User: The target is the Antitoxin Xre/MbcA/ParS-like toxin-binding domain-containing protein from Sphingobium.

Target sequence: MARQSGRFSSGPRLSPEQAARQGRISQIVIARLGATAAIDFLNGYDEKLGGRPLELAINSVEGLRAVEERLEDQANA

Starting minibinder: SEEKVKALIEFVKNWAENLKHIPSPDEIRPDAQIILRFIRQIREEYELTEEEKRELKEAEAKVKKILEEIQ

The two are predicted to dock like this:
Amino acid sequence: MARQSGRFSSGPRLSPEQAARQGRISQIVIARLGATAAIDFLNGYDEKLGGRPLELAINSVEGLRAVEERLEDQANA
Amino acid sequence: SEEKVKALIEFVKNWAENLKHIPSPDEIRPDAQIILRFIRQIREEYELTEEEKRELKEAEAKVKKILEEIQ
Repeated sequence: MARQSGRFSSGPRLSPEQAARQGRISQIVIARLGATAAIDFLNGYDEKLGGRPLELAINSVEGLRAVEERLEDQANA
Repeated sequence: SEEKVKALIEFVKNWAENLKHIPSPDEIRPDAQIILRFIRQIREEYELTEEEKRELKEAEAKVKKILEEIQ
């Protein structure tokens, strides 16, 4: 039985730093795109990022930065 | 669509659940305020099932309690 395969939402509690990054990226993307589009972006797969933006931002500071830059690239296009 | 509403609600519930893990009340307050506004928008813009209404009400109560505790 795979612990992670079918229940992503049941995962372990985020560390304090991960929780802060979740909040930060959620605020930024919702402010930029609005509620519905933000969730499509955060939970979808982004080919340029090579992953799901919310997961990338939560997992590392580098991931958070990459998602922020991705949003800036979309705004400048 | 119905799938998007379910995704919105799951997003709100997960964010609300993780508010208490954020180390600084100054960082919690803006998140909490945005979640509450977001819940209001969902209620205004979508037709919700009774289960969805219940889930949003629970998340909302959790966020409001946290917001009161940090003031």

All structures and binding outcomes here are predicted rather than measured.

What does the first step, p.Phe11Met/p.Ile22Gln, do to the binder?

Reply: The pair is expected to reduce affinity, so the starting design remains the parent. It removes an aromatic ring from helix 1 and makes a loop residue polar. Neither design docks reliably, so contacts cannot explain the loss.

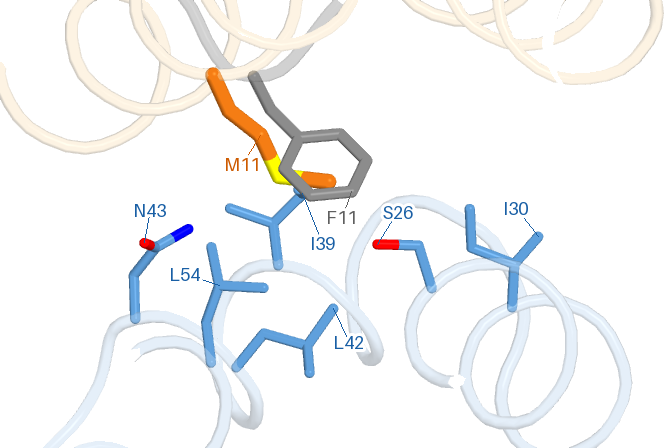
The mutation p.Phe11Met, with the old side chain gray, the new one orange, and target residues including Ser26, Ile30, Ile39 and Leu42 blue. In every panel, a dashed line is a polar contact in that particular model; some don't hold up in repeat predictions, and the text doesn't count them.

User: What about p.Leu8Ala/p.Phe11Tyr?

Reply: Predicted affinity is about the same, and neither mutation is kept. Shortening one helix 1 side chain and adding a hydroxyl to another leaves the binder's placement uncertain.

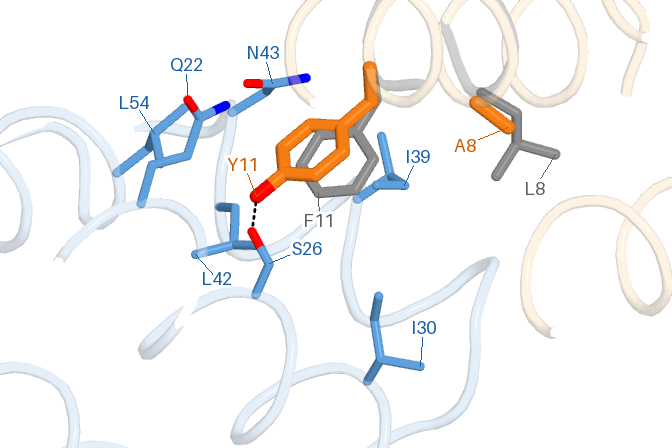
The pair p.Leu8Ala/p.Phe11Tyr, with target residues including Ser26, Ile30, Ile39 and Leu42.

User: And p.Ile34Phe, in helix 2?

Reply: It brings a large predicted gain and becomes the parent. The binder now has a credible placement, with Phe34 against target Gln27 and Ile30. The broad ring probably covers this stretch of target helix better than isoleucine can.

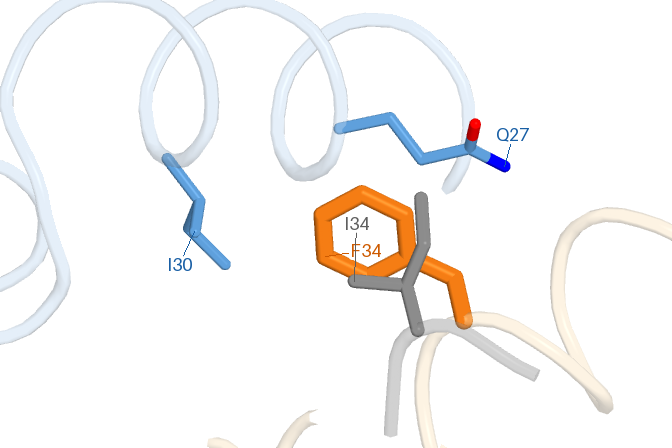
The mutation p.Ile34Phe, with target Gln27 and Ile30.

User: How does p.Ile22Phe fare in the loop?

Reply: Predicted affinity decreases sharply, so Ile22 stays. Either side chain rests on target Ala19 and Ala20, but binder Trp15 loses target Gln22, and binder Asn18 stops packing against target Leu14. Binder Tyr46 also trades its hydrogen bond to target Thr36 for packing. The bulkier ring may shift the surrounding interface.

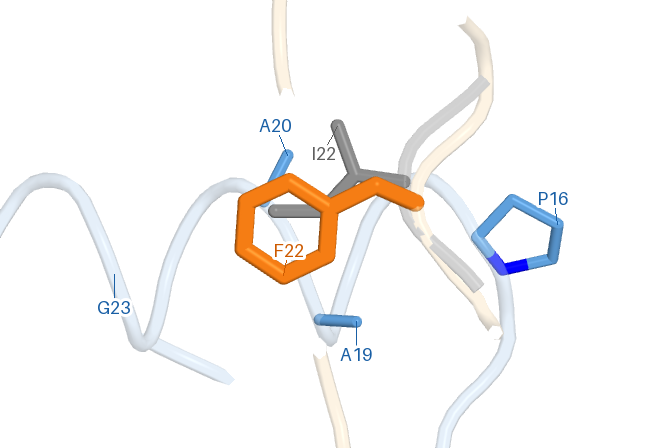
The mutation p.Ile22Phe, with target Pro16, Ala19, Ala20 and Gly23.

User: What happens with p.Asp31Asn?

Reply: It is expected to enhance affinity and is carried forward. This helix 2 position gives up packing against target Gly23 but still hydrogen-bonds to target Gln27. A neutral amide may be cheaper to bury here than a charged carboxylate.

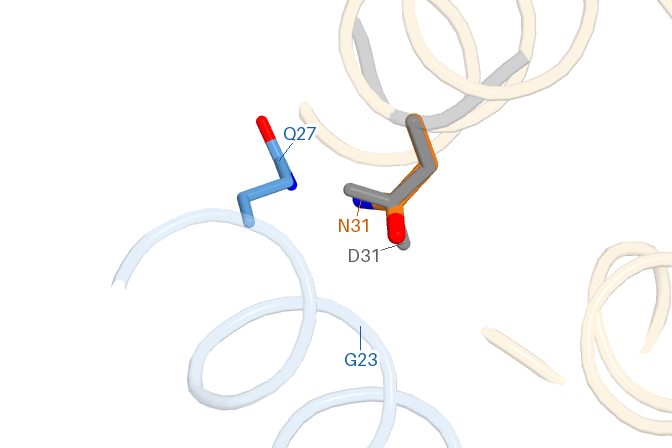
The mutation p.Asp31Asn, with target Gly23 and Gln27.

User: And p.Asn18Phe, in helix 1?

Reply: That is far inferior by the score, and the parent stands. Asn18 lies against target Leu14 and hydrogen-bonds to its backbone, whereas the variant cannot be placed with confidence. Phenylalanine's side chain cannot make that bond, and its size may add to the problem.

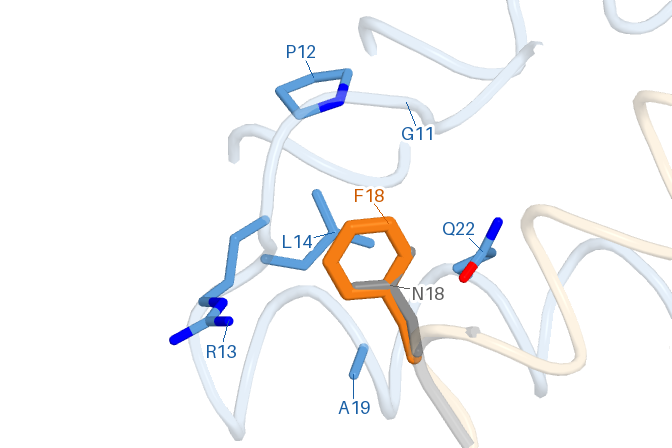
The p.Asn18Phe variant laid onto the parent's pose, with target residues including Pro12, Arg13 and Leu14.

User: What does p.Lys4Met do?

Reply: Predicted affinity increases, making this the parent. Early in helix 1, Lys4 contacts target Thr36 and forms a salt bridge with target Asp40. Met4 loses the bridge but packs against both Thr36 and Ile39 of the target. A nonpolar side chain seems to be worth more here than the ion pair.

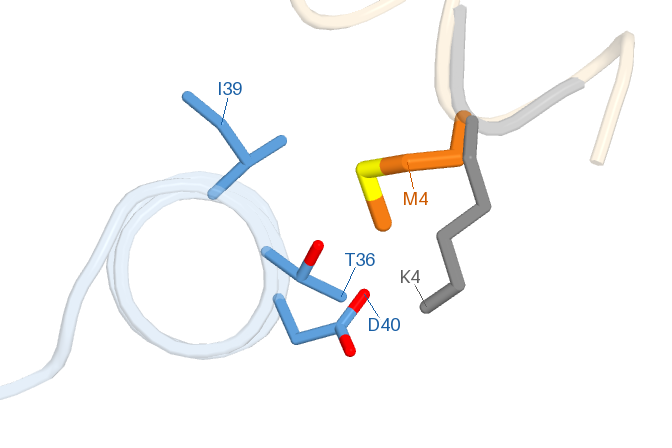
The mutation p.Lys4Met, with target Thr36, Ile39 and Asp40.

User: How about p.His21Ala/p.Phe38Leu?

Reply: The pair is superior by the score, and both mutations are kept. In helix 1, His21 leans on target Arg13, while Ala21 only grazes target Leu14, Pro16 and Ala19. In helix 2, Leu38 merely brushes target Ile30 and Ala35, where Phe38 packs. Binder Met4 also loses target Ile39, and binder Tyr46 its hydrogen bond to target Thr36. These thinner contacts do not explain the gain, and neither mutation can be credited alone.

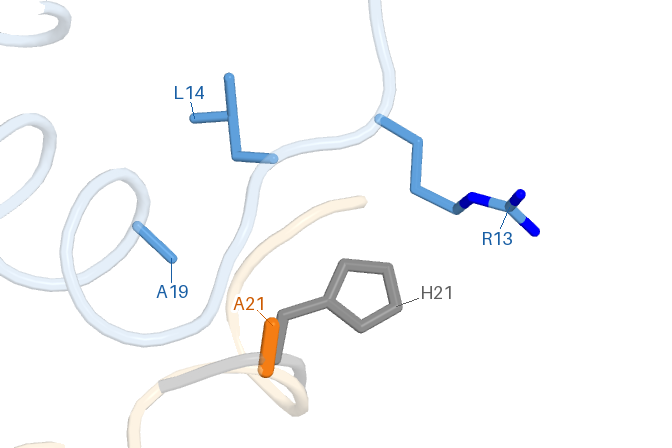
The mutation p.His21Ala, with target Arg13, Leu14 and Ala19.

User: What comes of p.Glu10Asn?

Reply: Predicted affinity is essentially unchanged, so the parent keeps Glu10. Neither residue at this helix 1 position holds a lasting contact with the target, which may be why the charge matters little.

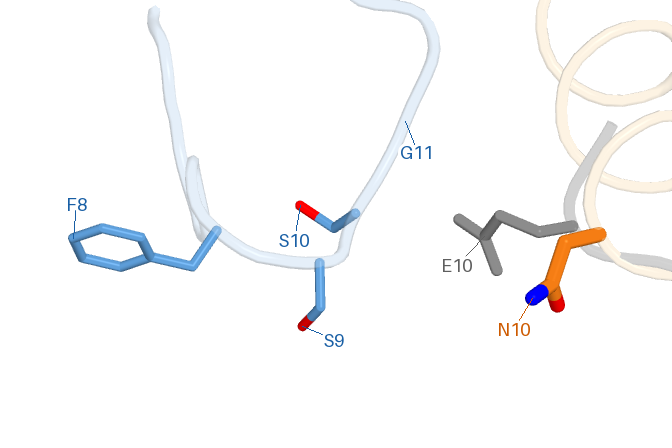
The mutation p.Glu10Asn, with target Phe8, Ser9, Ser10 and Gly11.

User: And p.Ala7Ile, in the same helix?

Reply: This step is a predicted loss and is dropped. Ala7 hardly reaches target Ile39, whereas Ile7 packs against target Arg7 and Ile39. Binder Glu10 also meets target Phe8, and binder Asn14 gains a hydrogen bond to target Gln22. The added contacts leave the loss unexplained, though a beta-branched residue may suit this helical site poorly.

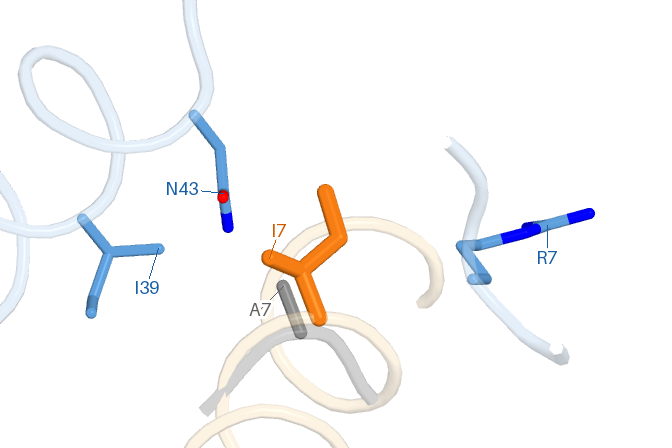
The mutation p.Ala7Ile, with target Arg7, Ile39 and Asn43.

User: What is the effect of p.Glu27Ser?

Reply: It is expected to reduce affinity greatly, so Glu27 stays in helix 2. Its faint contact with target Ala20 disappears with serine, while binder Asn31 settles against target Gly23. Such small changes do not account for so large an effect.

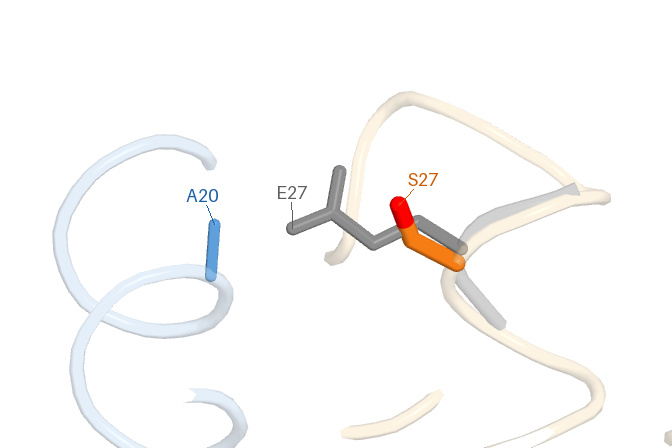
The mutation p.Glu27Ser, with target Ala20.

User: How does p.Ala7Met/p.Asn14Ser compare?

Reply: It is about level by the score, and the parent is retained. Two marginal helix 1 contacts firm up: Met7 packs against target Ile39, and Ser14 hydrogen-bonds to target Gln22. Binder Met4 also regains target Ile39. More contacts need not mean higher predicted affinity.

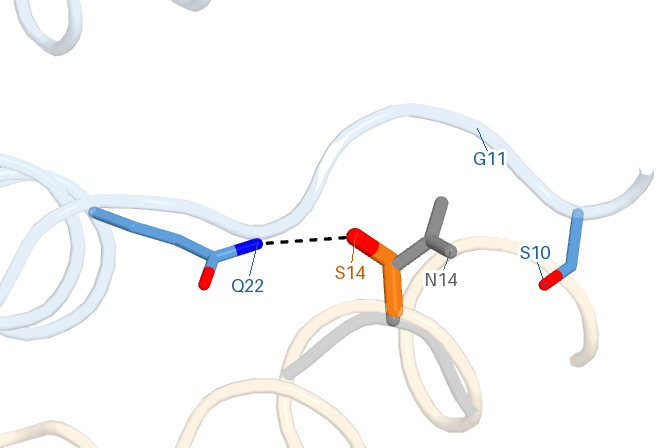
The mutation p.Asn14Ser, with target Ser10, Gly11 and Gln22.

User: What about p.Glu27Gln?

Reply: Predicted affinity holds steady, and the mutation is not kept. Like glutamate, glutamine just brushes target Ala20. Taken with the serine result, this suggests that side-chain length or helix preference matters more here than charge.

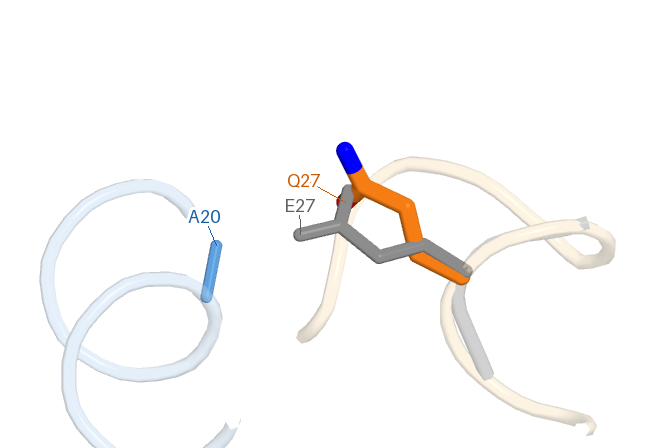
The mutation p.Glu27Gln, with target Ala20.

User: And p.Trp15Leu/p.Glu45Leu?

Reply: A large predicted loss rules the pair out. In helix 1, Trp15 spans target Gly23, Ser26 and Gln27, while Leu15 packs only against target Gln22. Binder Met4, Phe34 and Leu38 gain packing with target Ile39, Ser26 and Ile30, respectively, without compensating. Position 45, in helix 2, has no stable target contact either way, so the missing indole is the likelier cause, although no variant isolates it.

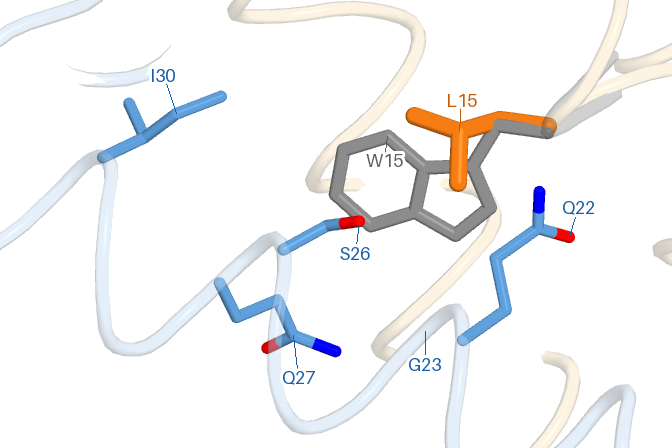
The mutation p.Trp15Leu, with target Gln22, Gly23, Ser26, Gln27 and Ile30.

User: What follows from p.Asn31Ser?

Reply: Predicted affinity decreases, and Asn31 remains. In the current parent it only skims target Gly23 and Gln27, whereas Ser31 hydrogen-bonds to that glutamine. Binder Met4 regains target Ile39, and target Gln22 gains a hydrogen bond with binder Asn14 and packing with binder Trp15. The contacts offer no clear reason for the decrease.

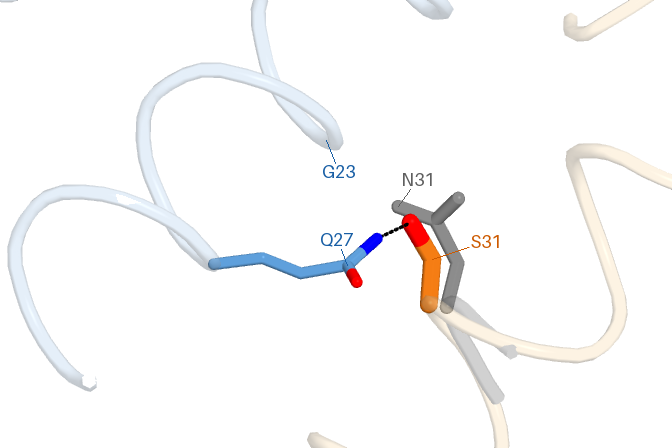
The mutation p.Asn31Ser, with target Gly23 and Gln27.

User: How does p.Pro23Thr do?

Reply: It is inferior by the score, so Pro23 stays. Both residues sit against target Pro16, and binder Ile22 adds contact with target Ala20 in the variant. Proline's rigid ring may help by holding the loop in shape.

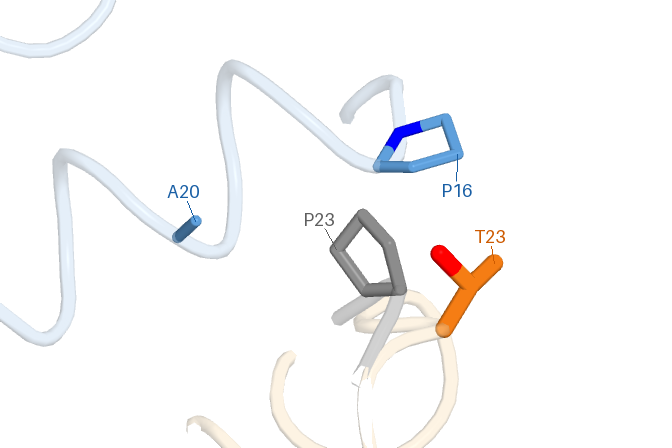
The mutation p.Pro23Thr, with target Pro16 and Ala20.

User: Which design is best overall?

Reply: The one carrying p.Lys4Met/p.His21Ala/p.Asp31Asn/p.Ile34Phe/p.Phe38Leu, which shows a large predicted gain over the start and a confidently modelled interface.

Its sequence is: SEEMVKALIEFVKNWAENLKAIPSPDEIRPNAQFILRLIRQIREEYELTEEEKRELKEAEAKVKKILEEIQ

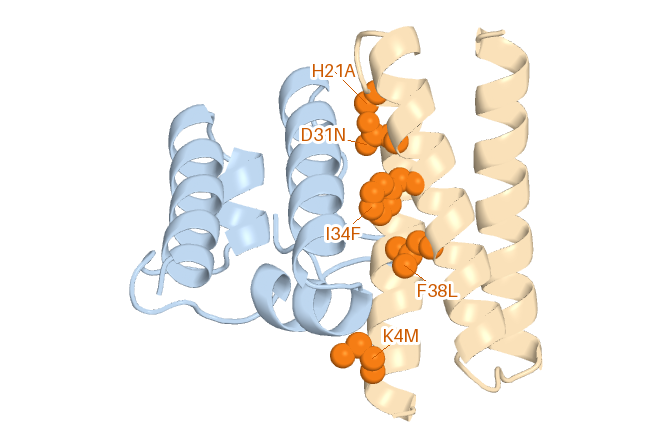
The whole final complex, with the target pale blue, the binder pale orange, and side chains that differ from the start as orange spheres.

User: What does this target want from a binder?

Reply: The predictions favor nonpolar and aromatic side chains across the target's helices. Binder Phe34 covers target Gln27 and Ile30, and binder Trp15 lies over target Gly23, Ser26 and Gln27. Binder Phe11 meets target Ser26, Ile30, Ile39 and Leu42. Alongside, binder Leu8 contacts target Ala35 and Ile39, and binder Met4 reaches target Thr36.

At the other end, they favor a small hydrogen-bonding residue, Asn18, for the backbone of target Leu14, with aliphatic Ile22 on target Ala19 and rigid Pro23 on target Pro16. Elsewhere on the binder, they prefer asparagine at 31, glutamate or glutamine at 27, and the smaller Ala21 and Leu38 as a pair.

They disfavor phenylalanine at binder positions 18 and 22, serine at 27 and 31, isoleucine at 7, threonine at 23, and probably leucine at 15. Extra contacts alone are a poor guide to predicted affinity.